# Side-chain swaps in a minibinder against a probable chorismate pyruvate-lyase

This site on a probable chorismate pyruvate-lyase from Pseudomonadota mixes oily and charged surface. The target's I103, L104, F105, L108 and several alanines lie among arginines and the acidic D120, so a binder has to cover nonpolar groups without stranding charges away from water or a partner. The starting binder, 80 residues long, approaches mainly with its first two helices.

Target sequence: MRIRPHSETWLKRPPRPRVPARLRPWLTDPGSLTARIRSRCSLFSVNVLAQRLAVPHPDEAALLGLRRGELAWLREVLLVADGVPVVFARSILPRHDVRGAWILFQGLGSRPLGAALFADPRIGRKPLACACLDRRDARYHRASAAAAPRRLPLALWARRSLFGLRGRTLLVSEVFLPTILELPT

Starting binder: MENYSKELLIEALREFKEMVEERPEGFHELFPFLLEQAEKIAKSTDDQELYEEARELMLAIAKNAEPEFREKVLKVLEKL

Predicted starting complex, target first:
Amino acid sequence: MRIRPHSETWLKRPPRPRVPARLRPWLTDPGSLTARIRSRCSLFSVNVLAQRLAVPHPDEAALLGLRRGELAWLREVLLVADGVPVVFARSILPRHDVRGAWILFQGLGSRPLGAALFADPRIGRKPLACACLDRRDARYHRASAAAAPRRLPLALWARRSLFGLRGRTLLVSEVFLPTILELPT
Amino acid sequence: MENYSKELLIEALREFKEMVEERPEGFHELFPFLLEQAEKIAKSTDDQELYEEARELMLAIAKNAEPEFREKVLKVLEKL
């Protein structure tokens, strides 16, 4: 079947009946996801899957004010706890925003930035939003491919945040894998 | 970042220096990365202004780092 590009509805609050109770704190925590994972594992690492120019998804472009078809810097990573992938993360950096402190994001490699981004009050952050991604969404398929050969549920919850610094923006989206719920409390 | 203009690199170095000086506690995990980038710029440029800006970021890191990492930064500065 030919499928038109799917656009997700991103919600400010996770719908209580639909979101598993154990996942809700992960979707709603305003702090650093990296810090939260590190406190629950012995070895945290970042596996970089892609870093290239690409056309963002329509809902990403709309949030960033990009035109249809406009290229932006895409970075996709797995967040890995004790050798187990727990989050598929995706960031979109508009090309015109690669200036000031934002230019160093391109050279991060496998380094996480979450703690620094949340510790500086000059970096603005719009409220978290969440969505349930299923097989109609290309980001679900990217997360599924990155988690292979592990079998995934038919839908995955994600969250996103828009960060800003002196007019420059960075969109971070995080797709939670079921393994996030296996981390100790 | 070898693909960026002098002006973009100076802007980045100055912005990180400002952020480190005002709120260093948020940047401790980033200090090794910032030192690596500043050292690379300082060693790869013949431009005096860019060299001095990279050096100034390293000095800001040294002022705000824990003693063991500060010692590492000072050793890098000595070899420039």

Every structure and binding outcome here is computed, not measured. Each variant is built on the current lead, initially the starting binder, and compared with it.

## G26->V

Binder G26, in helix 2, only grazes target A115 and A119. Probably, G26->V leaves the binder holding the target less tightly, and the swap is dropped. The valine does rest against target A119, so the contacts alone do not explain the loss; a branched side chain may fit awkwardly here.

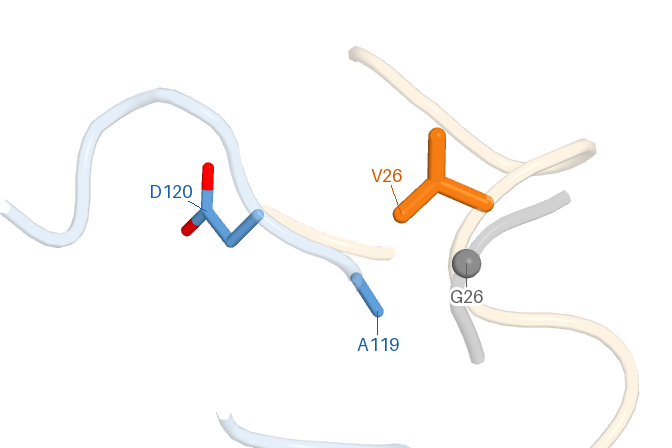
G26->V beside target A119 and D120, with the old side chain gray, the new one orange and target residues blue. The close-ups each come from a single predicted structure, whose polar contacts are dashed; some don't hold up in repeat predictions, and the text doesn't count them.

## E15->W

Binder E15, in helix 1, hydrogen-bonds to the backbone of target A101 and forms salt bridges with target R166 and R168. The predicted effect of E15->W on binding is strongly negative, so E15 stays. The binder can no longer be placed reliably, plausibly because a bulky, neutral ring cannot replace the carboxylate's polar bonds.

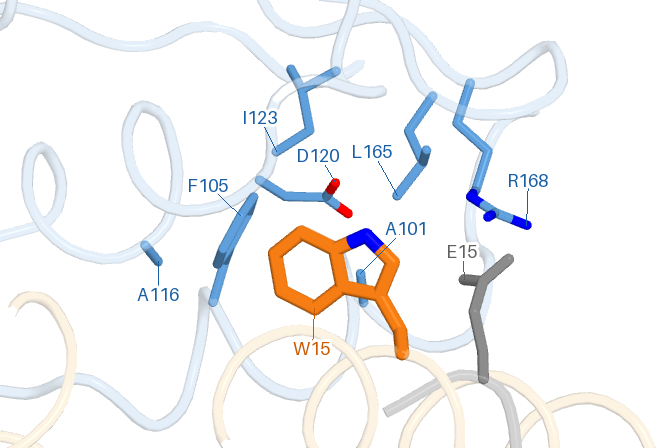
E15->W among target A101, F105, D120, L165 and R168.

## R23->Y

Binder R23, in the loop between helices 1 and 2, lies against target P121. With R23->Y, binding rises, per model, and this variant becomes the current lead. The tyrosine spreads across target D120, P121 and R122. A flat ring likely suits this proline-containing loop, and removing a positive charge near target R122 may also help.

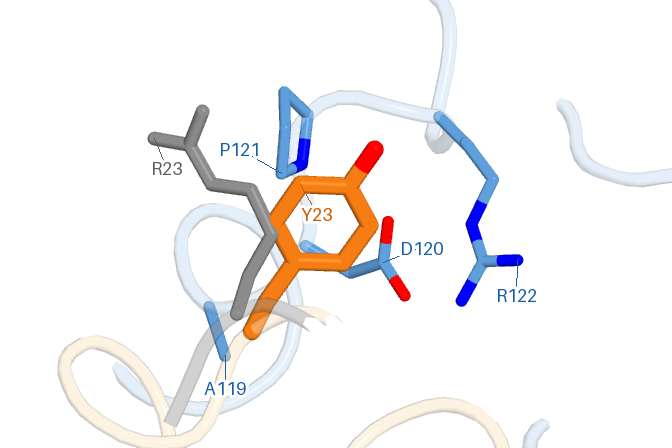
R23->Y beside target A119, D120, P121 and R122.

## E11->L/G26->V/F27->V

Binder E11, in helix 1, pairs with target R99 and touches G100; in helix 2, G26 grazes target A119 and F27 meets target A119 and D120. Probably, these swaps leave the binder attached far less tightly, and none is kept. No dependable bound arrangement emerges. G26->V is unfavorable alone in the starting binder, and losing a salt bridge and a ring may add to that cost.

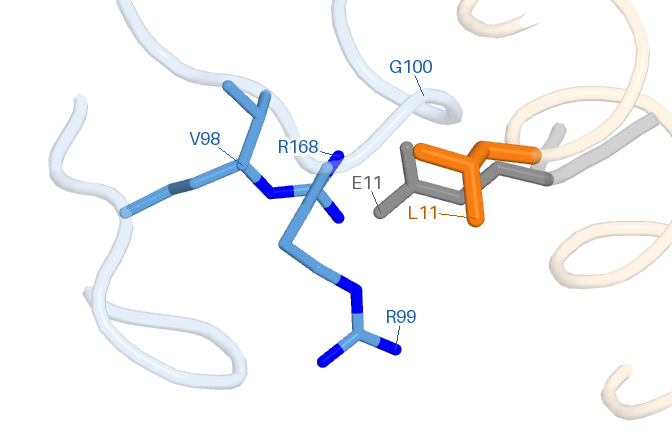
E11->L near target V98, R99, G100 and R168.

## E15->G/E18->W/E22->D

These helix 1 glutamates face target arginines: binder E15 pairs with R166 and R168, binder E18 with R122 and R166, and binder E22 just reaches R122. The computed effect on binding is strongly negative, and the current lead stands. The binder's placement becomes uncertain. Lost charge pairing is a likely cause, though glycine may also loosen the helix.

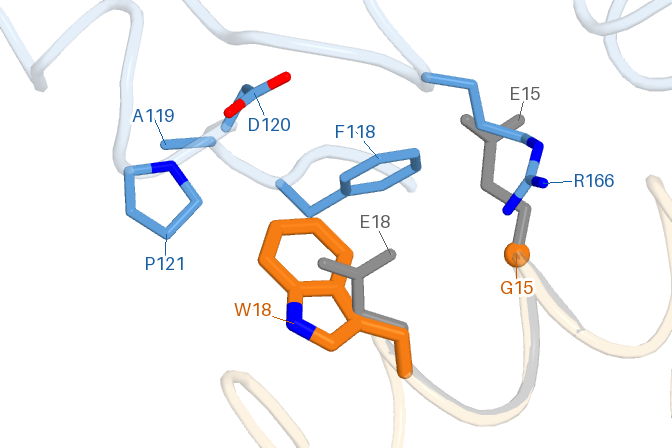
E18->W and E15->G, with the old binder laid onto the new pose, near target F118, A119, D120, P121 and R166.

## L30->F

Binder L30, in helix 2, sits against target A116. With L30->F, modelled binding rises, and the swap joins the current lead. The phenylalanine keeps target A116 and adds L108 and A115. Alanines leave room above a helix surface, and the larger ring probably fills it better.

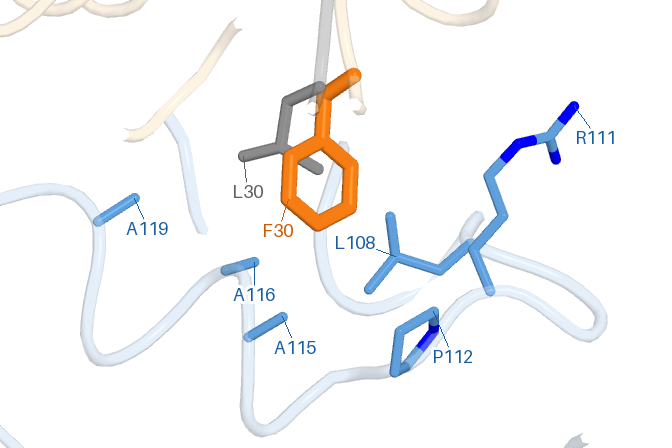
L30->F among target L108, R111, A115 and A116.

## G26->T

Binder G26 still makes only glancing contact with target A119. Probably, G26->T leaves the binder gripping much less tightly, so glycine remains. Threonine touches target A119 and hydrogen-bonds to its backbone, gains that do not account for the result. Like valine, it branches close to the main chain, which may strain the start of helix 2.

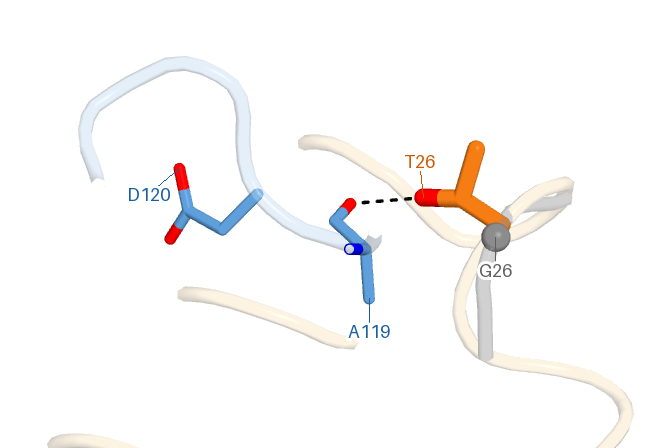
G26->T beside target A119 and D120.

## F27->R

Binder F27 rests on target A119 and D120. The predicted effect of F27->R on binding is strongly negative, and the swap is discarded. Arginine keeps both neighbors and hydrogen-bonds to the A119 backbone, but binder M19 loses target A101 and binder F30 loses target A115. A flexible, charged chain may support the surrounding packing less well than a ring.

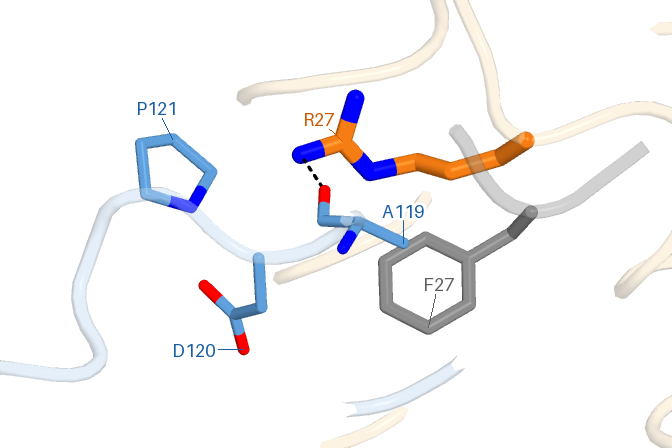
F27->R beside target A119, D120 and P121.

## M1->F/Y23->R/F27->H

The binder's terminal M1 skims target I103, its Y23 covers target D120 through R122, and its F27 meets target A119 and D120. With these swaps, binding drops sharply, per model, leaving the current lead unchanged. Binder F1 settles on target I103 and L104, but R23 merely brushes target A119 and H27 finds no lasting partner. The losses at 23 and 27 probably outweigh any gain at the terminus.

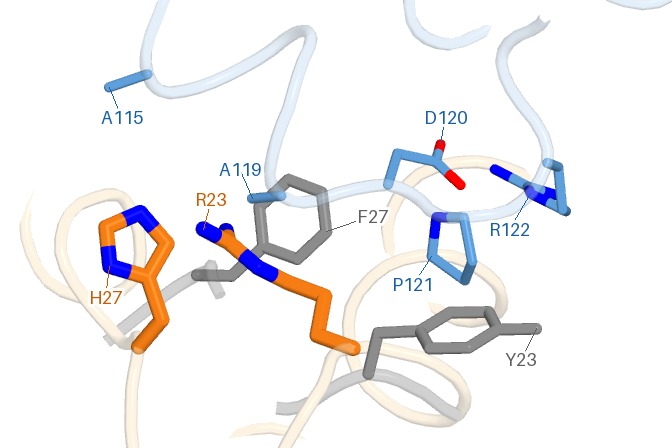
Y23->R and F27->H near target A115, A119, D120, P121 and R122.

## F27->W

Binder F27 again starts against target A119 and D120. Probably, F27->W leaves the binder holding the target more tightly, and it enters the current lead. Tryptophan retains those contacts, reaches target F105 and I123, and hydrogen-bonds to D120. The indole seems suited to this mixed patch, offering a broad nonpolar face and an NH for the carboxylate.

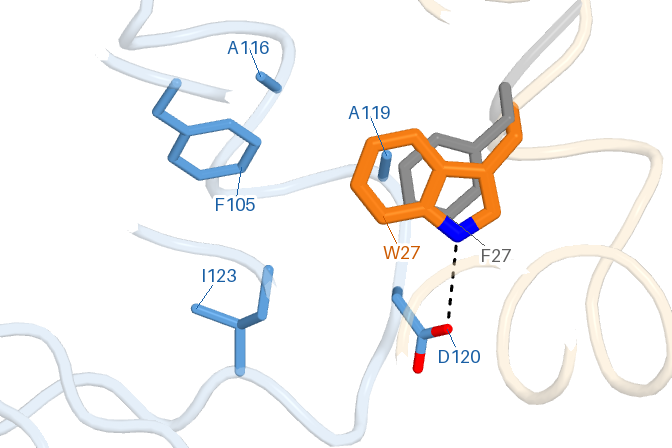
F27->W among target F105, A116, A119, D120 and I123.

## L8->E/F16->A/L77->I

In helix 1, binder L8 touches target R99 and I103, and binder F16 covers target A101, L104 and F105; binder L77, in helix 4, has no stable target contact. The computed effect on binding is strongly negative, and the variant is set aside. The binder shifts, and none of the new residues consistently touches the target. Lost nonpolar packing along helix 1 is a plausible cause, though the swaps are not separated here.

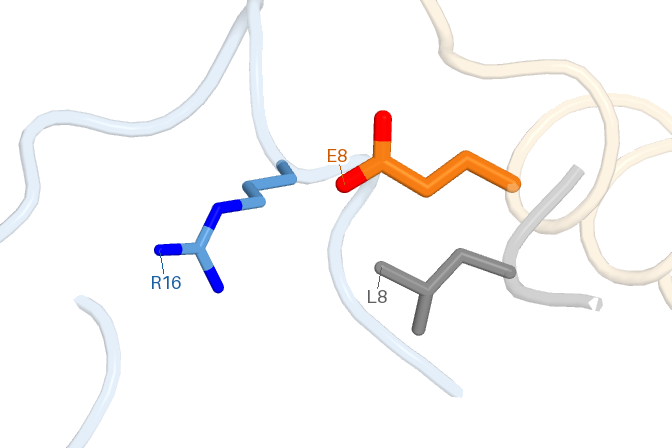
L8->E, with the old binder laid onto the new pose, shown with target R16.

## F33->W

Binder F33, in helix 2, lies on target L104, G107, L108 and R111. With F33->W, predicted binding holds about steady, so the current lead keeps F33. Tryptophan adds target F105 and a hydrogen bond to the G107 backbone. The cost of accommodating the larger ring may cancel those gains.

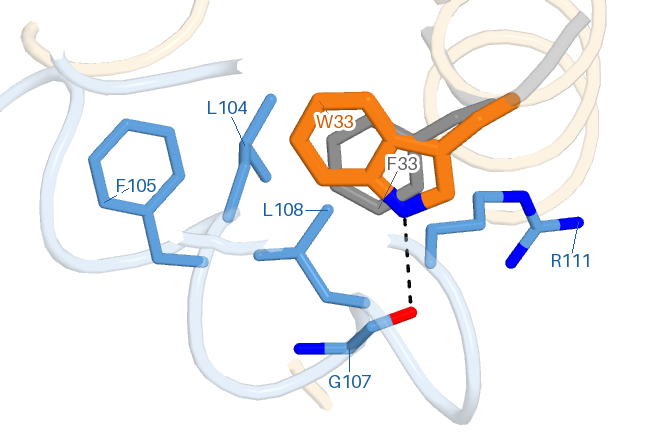
F33->W among target L104, F105, G107, L108 and R111.

## F16->A

Binder F16 presses against target A101, L104 and F105. Probably, F16->A alone leaves the binder bound far less tightly, and the current lead is retained. Alanine makes no persistent contact, and the binder's E15, M19 and E22 lose target L165, D120 and R122, respectively. Removing the ring likely leaves a gap that unsettles helix 1.

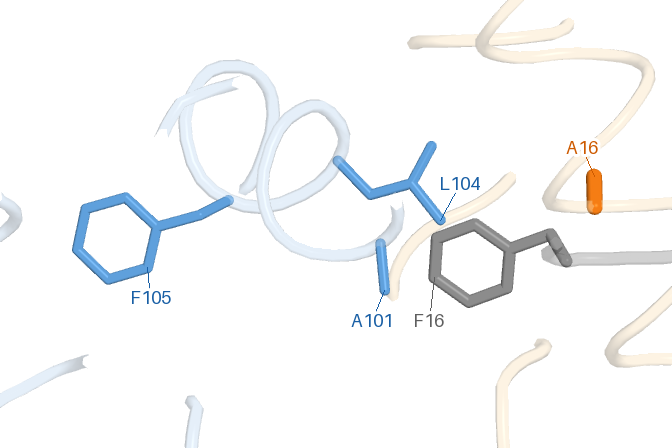
F16->A beside target A101, L104 and F105.

## L8->E/F16->A/F33->L

Binder L8 contacts target R99 and I103, binder F16 contacts target A101, L104 and F105, and binder F33 contacts target L104, G107, L108 and R111. The predicted effect on binding is positive, and all three swaps pass into the current lead.

Binder E8 and A16 hardly reach the target, while L33 trades target L104 for F105. Elsewhere, the binder's A12, M19 and W27 gain target L104, A101 and W102, respectively, although its E11 loses the salt bridge to target R99. The smaller side chains together may let the helices settle differently. No single swap earns the credit, but the cost of F16->A evidently depends on its surroundings.

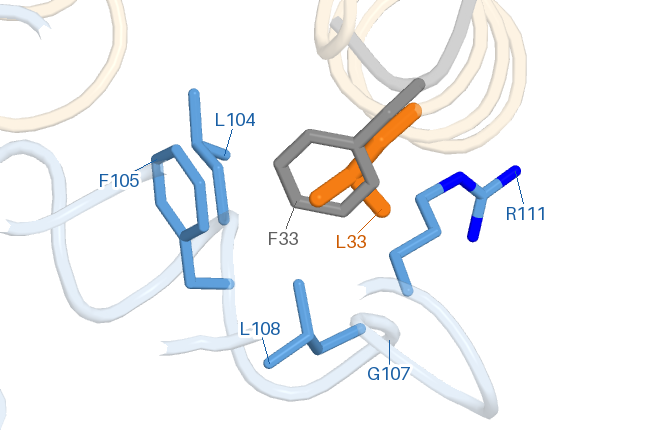
F33->L among target L104, F105, G107, L108 and R111.

## Y23->N/W27->F/L33->F

Binder Y23 covers target D120 through R122, binder W27 bonds to D120 amid nonpolar target residues, and binder L33 meets target F105, G107, L108 and R111. With these swaps, binding drops steeply, per model, and none is carried forward. Binder N23 hydrogen-bonds to the target A119 backbone and F33 adds target L104, but F27 retains only target A119 and D120. Reduced aromatic coverage at 23 and 27 is the likely cost.

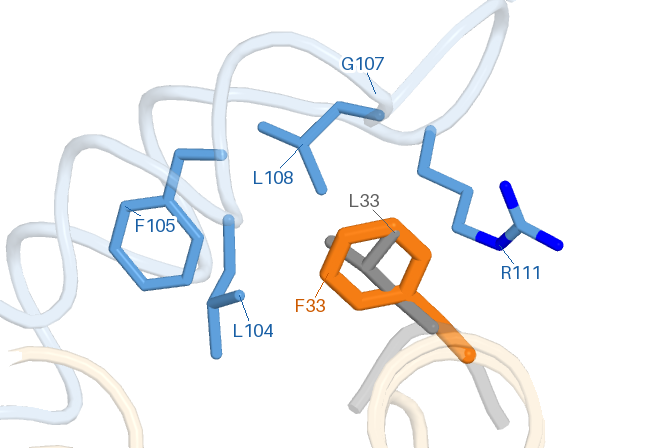
L33->F among target L104, F105, G107, L108 and R111.

## Y23->N

Binder Y23 lies across target D120, P121 and R122. Probably, Y23->N leaves the binder holding less tightly, so tyrosine stays. Asparagine touches target D120 and bonds to the A119 backbone, which apparently cannot make up for uncovering P121 and R122. The loss is milder than in the preceding variant, suggesting that W27->F, L33->F or both contribute there.

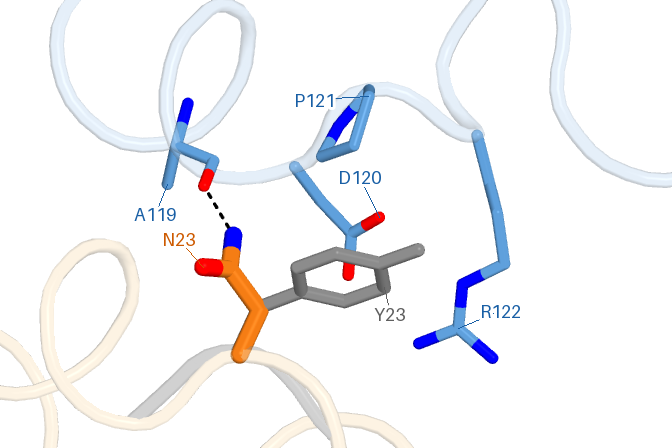
Y23->N beside target A119, D120, P121 and R122.

## E22->P

Binder E22, at the end of helix 1, only brushes target R122. The modelled effect of E22->P on binding is strongly negative, and E22 is kept. Proline makes the same faint contact, but binder E18 exchanges its salt bridge to target R122 for a backbone hydrogen bond, and binder W27 loses target W102 and its bond to D120. Lacking an amide hydrogen, proline probably distorts the helix end and displaces nearby side chains.

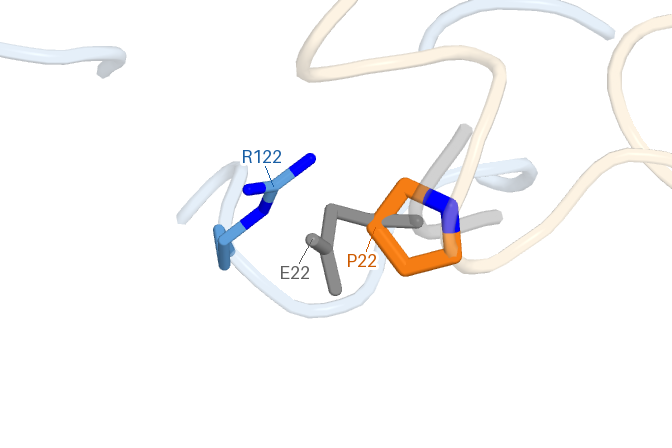
E22->P beside target R122.

## The final design

The best design is the L8->E/F16->A/F33->L variant, which inherits R23->Y, L30->F and F27->W. It is predicted to bind far better than the starting binder, with a confidently modelled interface.

Final binder: MENYSKEELIEALREAKEMVEEYPEGWHEFFPLLLEQAEKIAKSTDDQELYEEARELMLAIAKNAEPEFREKVLKVLEKL

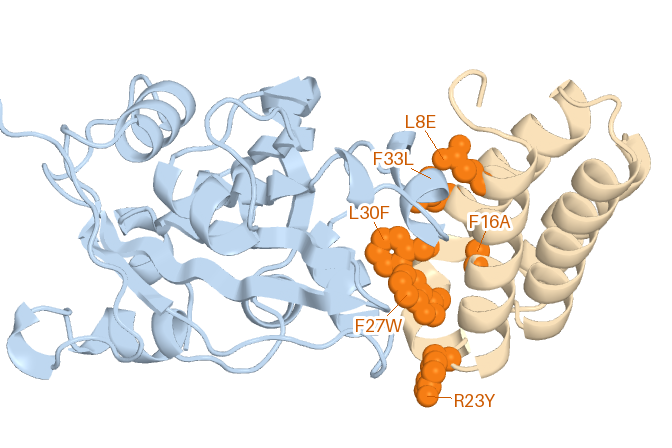
The whole final complex, with the target pale blue, the binder pale orange and side chains that differ from the start as orange spheres.

## What this target wants

The predictions favor aromatic residues in the binder's loop and helix 2: tyrosine at 23 over target P121, tryptophan at 27 linking target F105 and I123 with D120, and phenylalanine at 30 over target L108, A115 and A116. On helix 1, they favor keeping glutamate at 15, and less certainly at 18, opposite the target's R122, R166 and R168 cluster. Position 33 takes a nonpolar side chain, with no predicted gain from tryptophan. Alanine at 16 is favored only alongside L8->E and F33->L.

The predictions argue against valine or threonine in place of binder G26, proline at 22, arginine at 27, and trading the ring at 23 for a small polar group. Here an extra hydrogen bond to the target backbone is, on its own, a poor guide to predicted binding.